# Tuning a nanobody against a bacterial F5/8 type C domain

The starting design was a 124-residue nanobody directed at a bacterial F5/8 type C domain-containing protein. Every structure and binding outcome here is a prediction from a computer model, not a measurement.

Target sequence: MKNQSDRNKLSTSVASALFMATAALFTACGGGGDDSTGGDSGSGEAAAGTSGGQMVLTTEIPPQKIEGTPKAIKVPVLEPAPQEAPKLAVADGTVLLSKGKPVTSSDDFPIIGEVDLITDGDKDAGEGYFVELMDGMQWVQIDLEASADVAAIWIWHFHSQARAYHDVVVQVSDDPEFAEGVTTLFNNDYDASSDFGKGDDKPYVETRFGKLIDAKGTKGRYVRLYSGGNTSNSANHYIEVEVYGKPSA

Starting nanobody: DVQLVESGGGLVHPGGSLRLSCAASGRTFSILGMGWFRQAPGKDREFVAAIRWEDDKTYYADSVQGRFTISRDNDKNSVYLQMNSLKPEDTAVYYCAAKVPLENWKPARGGNYWGRGTQVTVSS

Co-folded model of the target and the binder:
């Protein structure tokens, strides 16, 4: 188990790391040892309450960082750039499931970063906070360690320079091989250039607001995300992926 | 601490060849692999090639596959990039990178160390 508490965070936006230090962790049922330092996971946790109603999902939105000269993105059917953080209503009791969870990938040896950055809770967009995967179609896979009712998936690719990622496909399954029981939640392959066939979703510009996908309570243990390069180069990047939901009964 | 020193850059004609070297020093026993990146003016830094220490598995960007070969010196913590059939679009500063495990208080962000780069220019 790697200890990341004091590496590199000193060289970048320490404020991002600090949002995890709140004592939001929590008193629920209090069980012994539930110093569940839930404060660490407070970011993105729904408002306190188990009333059975709904709440609007919120998370810390990273500060804007722009590197280099912005360039126009020319992709057919591009989604309008967001003016504010996305909003989604989810069931009360929805929590962040993905922090600290294991990640695997089609790229077995990324030189820049590592896949564990995807679930480490740090959304800083600076160097050392993202993983770069090889060219072409690549995937990452988050193991939630138990089946869950997945309410939402919130994605931050690299967004310090203007770009849109190609062939973004997001799937959920209880099968770690993604051979059976696969639900596709998002597919923006608008021209059927990927192996997943044409999707109905639109390409989108990467921003500090991330891309929030309604997962509609889909059951699964594993979340797999694909992309096939971007408008600036053929590589694939992730800063953070947050998966929200409730453990399944 | 790991320090990386690149050498071998220079000016060549299209179709020519160059061989880049990167020597690692310091706490090199922890290196998991090494590789090369490049950055042309006005463009993003991009991956070129890498070699994994464990089994010498090699990795290449599509744009250089078949033209570039990465290798390592078995007796030293050095890697080499043989660049053949060079094209004007290969013109860039080439950076060496080393991947090491992360540690509780280690300085490498994301587990990487970087060299200062060496210029490669391909032109008539």
């Amino acid at each position: 188990m790697k200890n990341q508490s004091d590496r590199n965070k000193l060289s970048t936006s320490v404020a991002s790391a600090l949002f995890m230090a709140t004592a939001a962790l929590f008193t629920a049922c209090g069980g012994g040892g539930d110093d569940s330092t839930g404060g660490d996971s407070g970011s993105g946790e729904a408002a306190a309450g188990t009333s059975g109603g709904q709440m609007v999902l919120t998370t810390e939105i990273p500060p804007q960082k722009i590197e280099g000269t912005p360039k126009a993105i020319k992709v057919p059917v591009l989604e309008p750039a967001p003016q504010e953080a996305p909003k989604l209503a989810v069931a009360d009791g929805t929590v962040l499931l993905s922090k600290g969870k294991p990640v695997t990938s089609s790229d077995d040896f990324p030189i820049i970063g590592e896949v564990d950055l995807i679930t480490d809770g740090d959304k800083d967009a600076g160097e050392g906070y993202f993983v770069e995967l090889m060219d072409g179609m690549q995937w990452v896979q988050i193991d939630l360690e138990a089946s869950a009712d997945v309410a939402a998936i919130w994605i931050w690719h690299f967004h310090s320079q203007a770009r849109a990622y190609h062939d973004v496909v997001v799937q959920v399954s209880d099968d770690p091989e993604f051979a059976e029981g696969v639900t596709t939640l998002f597919n923006n392959d608008y021209d059927a250039s990927s192996d997943f066939g044409k999707g109905d979703d639109k390409p989108y510009v990467e921003t500090r607001f991330g891309k929030l996908i309604d997962a509609k309570g889909t059951k699964g243990r594993y979340v797999r995300l694909y992309s096939g390069g971007n408008t600036s180069n053929s590589a694939n990047h992730y800063i953070e992926v947050e998966v929200y939901g409730k453990p399944s009964a | 601490d790991v320090q990386l020193v690149e050498s071998g850059g220079g000016l060549v004609h299209p179709g020519g060849s160059l061989r880049l070297s990167c020597a690692a020093s310091g706490r090199t026993f922890s290196i998991l692999g090494m590789g090369w990146f490049r950055q042309a003016p006005g463009k993003d830094r991009e991956f070129v090639a890498a070699i994994r220490w464990e089994d010498d598995k090699t990795y290449y960007a599509d744009s250089v596959q078949g033209r570039f070969t990465i290798s390592r010196d078995n007796d030293k913590n050095s890697v080499y990039l043989q660049m053949n059939s060079l094209k004007p679009e290969d013109t860039a500063v080439y950076y060496c990178a080393a991947k090491v495990p992360l540690e509780n208080w280690k300085p490498a962000r994301g587990g990487n160390y970087w060299g200062r780069g060496t210029q490669v220019t391909v032109s008539s």

Residues are numbered sequentially along each chain, without an antibody numbering scheme.

The nanobody sat mainly on the target loop running from D108 to E114, where acidic residues flank a hydrophobic stretch. In the binder's CDR2, R52 and K57 formed salt bridges with target D108, and Y59 hydrogen-bonded to it. Binder L32, R52, Y59 and K99 gathered around target F109, while binder F37, A50 and W114 covered target I111 and I112.

From CDR3, K99 and N112 hydrogen-bonded to the loop's backbone, and L102 rested against target E114. Elsewhere, framework D44 paired with target R163, and framework D62 lay near the like charge of target D135.

Each variant was built on the best design so far, called the current lead, and compared with it.

## 1. R52H

Were the binder to take on R52H, the predicted result would be a large loss of binding. In CDR2, R52 had paired with target D108 while lying against target F109. The histidine variant could not be placed reliably, so its contacts were unknown. Histidine is shorter than arginine and mostly uncharged at neutral pH, which probably made it a poor partner for the aspartate. The starting design remained the lead.

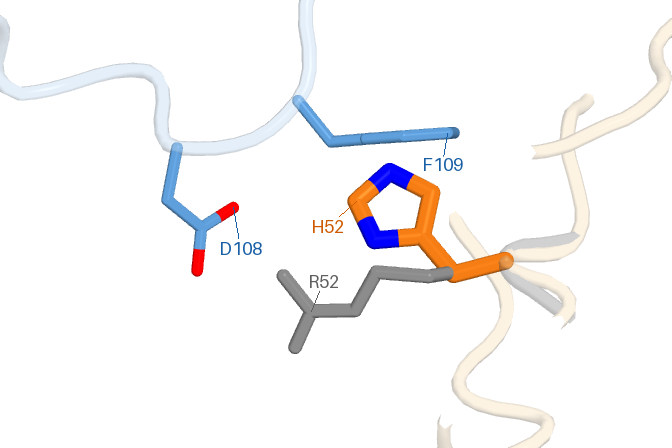
R52H near target D108 and F109, with the variant laid onto the earlier pose and the old side chain in gray, the new one in orange and target residues in blue. Each close-up shows one of several predicted models, with close polar atoms joined by dashes; the text goes by what most predictions agree on, which may be fewer bonds.

## 2. L102D

Following L102D, the binder's predicted affinity fell sharply. The CDR3 leucine had rested against target E114, and the model found no dependable placement for the aspartate variant. A plausible reading is that a negative charge was unwelcome beside a glutamate. The swap was dropped.

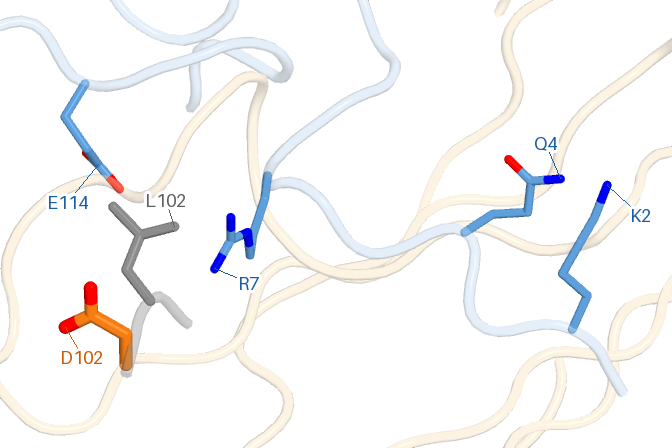
L102D, shown with target K2, Q4, R7 and E114.

## 3. G33A and Y59A

Should the binder carry G33A and Y59A, its affinity would be expected to fall steeply. G33 in CDR1 had only grazed target F109, whereas Y59 in CDR2 had hydrogen-bonded to target D108 and pressed against F109 and M134.

This variant's position on the target was also uncertain. Removing the tyrosine's ring and hydroxyl could have been costly, but so could adding a methyl group where glycine had left room. The two effects could not be separated, and neither swap was kept.

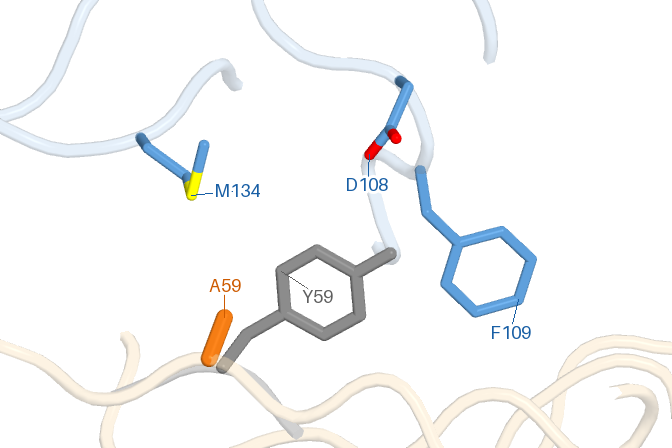
Y59A near target D108, F109 and M134, with the variant laid onto the earlier pose.

## 4. W53F and L102K

In the variant with W53F and L102K, the binder's modelled hold on the target was much stronger. Position 53 in CDR2 made no consistent target contact as either tryptophan or phenylalanine. At position 102, the leucine's contact with target E114 gave way to a salt bridge between lysine and target D116. The binder also shifted, bringing its W105 against target G113 and E114.

A positive charge plausibly suited this acidic patch, consistent with the earlier aspartate result. Still, neither swap was tested alone, so the gain belonged to the pair. Both were carried forward in the new lead.

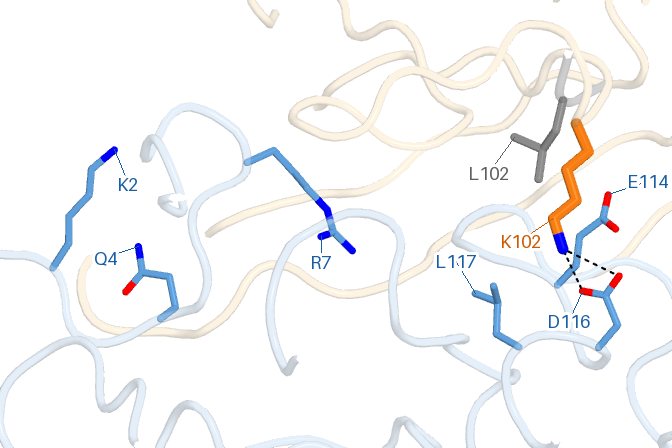
L102K, shown with target residues including E114, D116 and L117.

## 5. R52L

The R52L variant's predicted grip was far looser than the current lead's. Leucine preserved the contact with target F109 but could not form arginine's salt bridge with D108. The binder moved, and its D62 lost a backbone hydrogen bond to target D135, along with the unfavorable closeness of their charges. Hydrophobic contact alone seemed insufficient at position 52, and the arginine stayed.

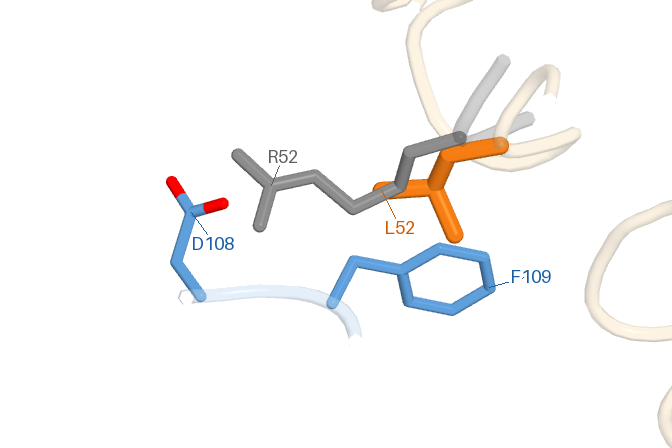
R52L beside target D108 and F109.

## 6. N112L

With N112L in the binder, the computed verdict was weaker binding. In the lead, this CDR3 asparagine hydrogen-bonded to the backbone of target I111 and leaned on target I112. Leucine gave up the hydrogen bond and lay against both isoleucines in a shifted pose. Although a greasy side chain looked like a fair match for such neighbors, leucine's contacts evidently did not make up for what had changed. The lead was unchanged.

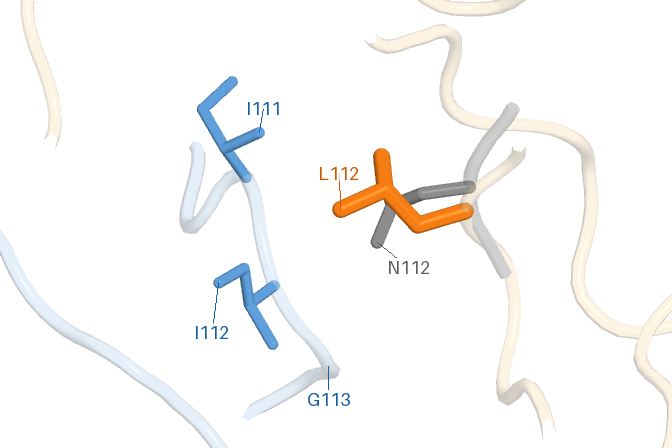
N112L beside target I111, I112 and G113.

## 7. Y59R

Were the binder to adopt Y59R, a large loss of binding would be predicted. Arginine found a salt bridge with target D107 and kept the contact with M134, but tyrosine's hydrogen bond to D108 and its contact with F109 disappeared. As the pose changed, binder K99 also lost its contact with target I111.

The new charge pair apparently could not replace an aromatic ring that served both polar and hydrophobic neighbors. The tyrosine was retained.

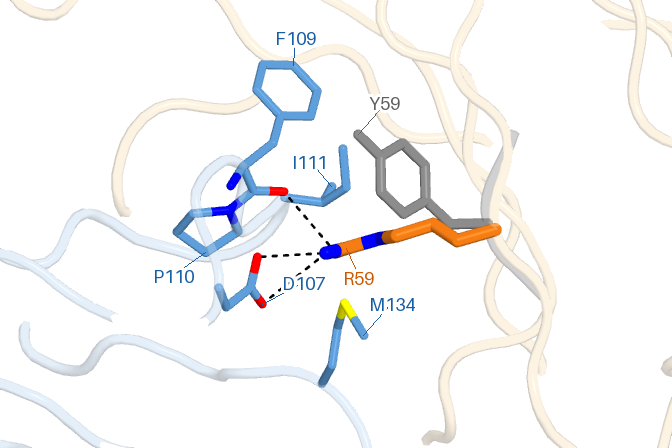
Y59R with target D107, F109, P110, I111 and M134, with the old binder laid onto the new pose.

## 8. R52G

Relative to the current lead, predicted affinity dropped sharply after R52G. With no side chain at this position, the salt bridge to target D108 vanished, F109 was only brushed, and the binder settled differently. Together with the histidine and leucine results, this suggested that arginine's combination of reach and charge mattered. The swap was discarded.

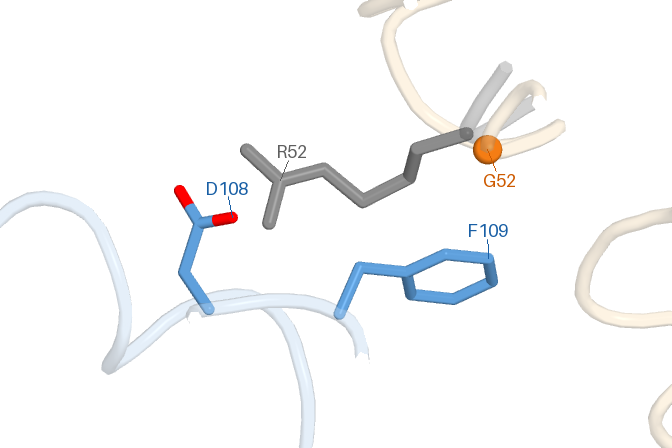
R52G beside target D108 and F109.

## 9. L32G

Should the binder carry L32G, its modelled affinity would fall a long way. The CDR1 leucine had lain against target F109, whereas glycine scarcely reached the ring, and the pose shifted. The likely cost was lost hydrophobic cover for the phenylalanine, perhaps compounded by a more flexible loop. L32 stayed.

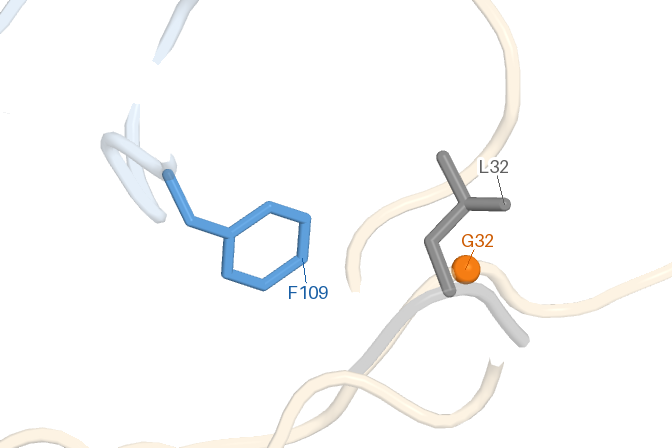
L32G beside target F109.

## 10. P107K

In the P107K variant, the binder's predicted hold was essentially unchanged. Both proline and lysine at this CDR3 position made only glancing contact with target E127. The pose moved, but no salt bridge formed, suggesting that merely placing a positive charge near an acidic residue was not enough. The swap was not adopted.

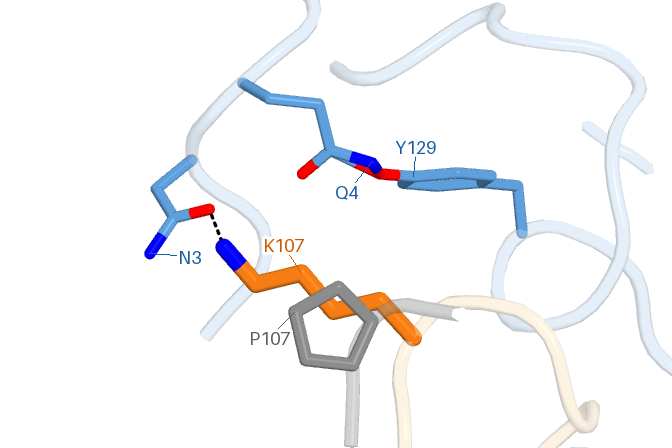
P107K, shown with target N3, Q4 and Y129.

## 11. N112P

The N112P variant's computed grip was tighter than the current lead's. Proline lost asparagine's hydrogen bond to the backbone of target I111 and nestled against both I111 and I112. The binder shifted, and its R109 came to rest on target Y129.

Leucine had made the same local trade and fared worse, so those contacts did not explain the difference. Proline's compact ring may have fitted better, or its restricted backbone may have held CDR3 in a useful shape. N112P joined W53F and L102K in the new lead.

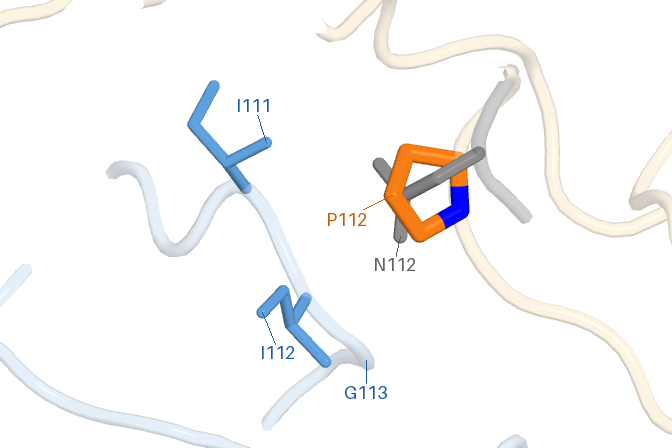
N112P beside target I111, I112 and G113.

## 12. R52D and K102Y

For R52D with K102Y, the predicted verdict was poorer binding. Aspartate at binder position 52 still touched target F109 but lost the bridge to D108. Tyrosine at position 102 exchanged the bridge to target D116 for contact with E114 and L117. In the altered pose, binder Y59 gained close contact with target D108, while binder L32 left F109.

Losing the charge pairs probably hurt, though the cost could not be assigned to either swap. The contacts did not clearly explain why the decline was milder than with R52L or R52G alone. Neither swap was kept.

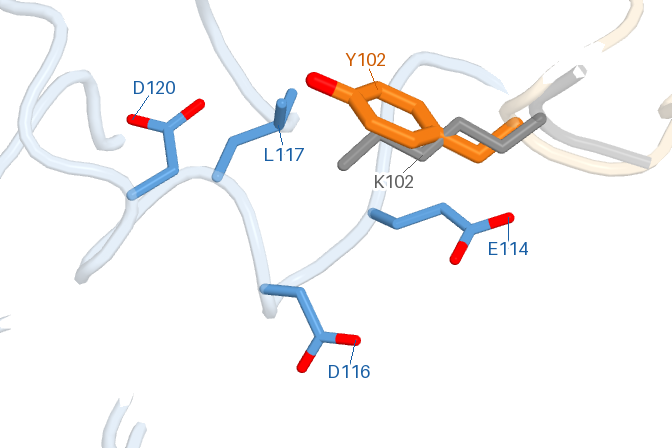
K102Y, shown with target E114, D116, L117 and D120.

## 13. Y59A and K102L

Were the binder to take on Y59A and K102L, the expected result would be a loss of binding. Alanine gave up tyrosine's contacts with target D108 and F109 and only skimmed M134. The restored leucine lost the bridge to target D116 and hardly reached E114. The pose shifted too, and binder K99 lost its salt bridge with target E114.

Either swap could have contributed, since each removed interactions. The lead stayed as it was.

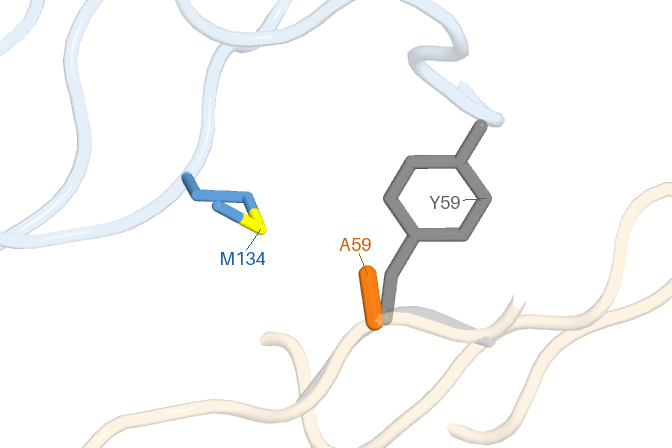
Y59A near target M134, with the old binder laid onto the new pose.

## 14. I51K and R109H

Following I51K and R109H, predicted affinity stayed about level with the current lead's. Position 51 in CDR2 only brushed target F109, whether as isoleucine or lysine. In CDR3, histidine lost arginine's contact with target Y129 and found no lasting replacement, and the pose shifted.

Unless the swaps offset each other, the Y129 contact mattered little, making it a doubtful explanation for the N112P gain. Neither swap was carried forward.

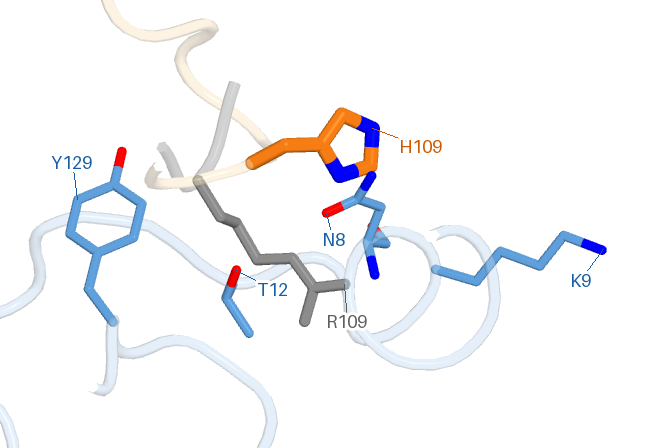
R109H with target N8, K9, T12 and Y129, with the old binder laid onto the new pose.

## What this target wants from a binder

The best design was variant 11, carrying W53F, L102K and N112P. Its interface was modelled with confidence, and it was predicted to bind far better than the starting nanobody.

Final nanobody: DVQLVESGGGLVHPGGSLRLSCAASGRTFSILGMGWFRQAPGKDREFVAAIRFEDDKTYYADSVQGRFTISRDNDKNSVYLQMNSLKPEDTAVYYCAAKVPKENWKPARGGPYWGRGTQVTVSS

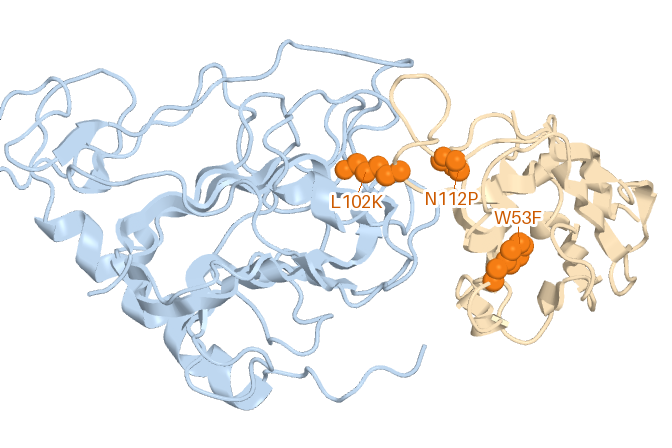
The final complex, with the target in pale blue, the binder in pale orange and the side chains changed from the start as orange spheres.

The predictions favored preserving the cluster around target D108 and F109: a long, positive arginine at binder position 52, a hydrogen-bonding aromatic tyrosine at 59 and a hydrophobic leucine at 32. Binder K57 and K99 added salt bridges to target D108 and E114, while F37, A50 and W114 covered the target's isoleucines, though none of these binder residues was varied.

In CDR3, the predictions favored proline at 112 against target I111 and I112, and lysine at 102 reaching target D116, with the caveat that the lysine's gain came alongside W53F. Binder positions 51, 107 and 109 appeared tolerant of the swaps tried, without any predicted benefit.

The changes to avoid, on these predictions, were removing the positive charge at 52, stripping side chains away from target F109, placing an acid at 102 and using leucine at 112. A new salt bridge was also a poor bargain when it cost the tyrosine at 59.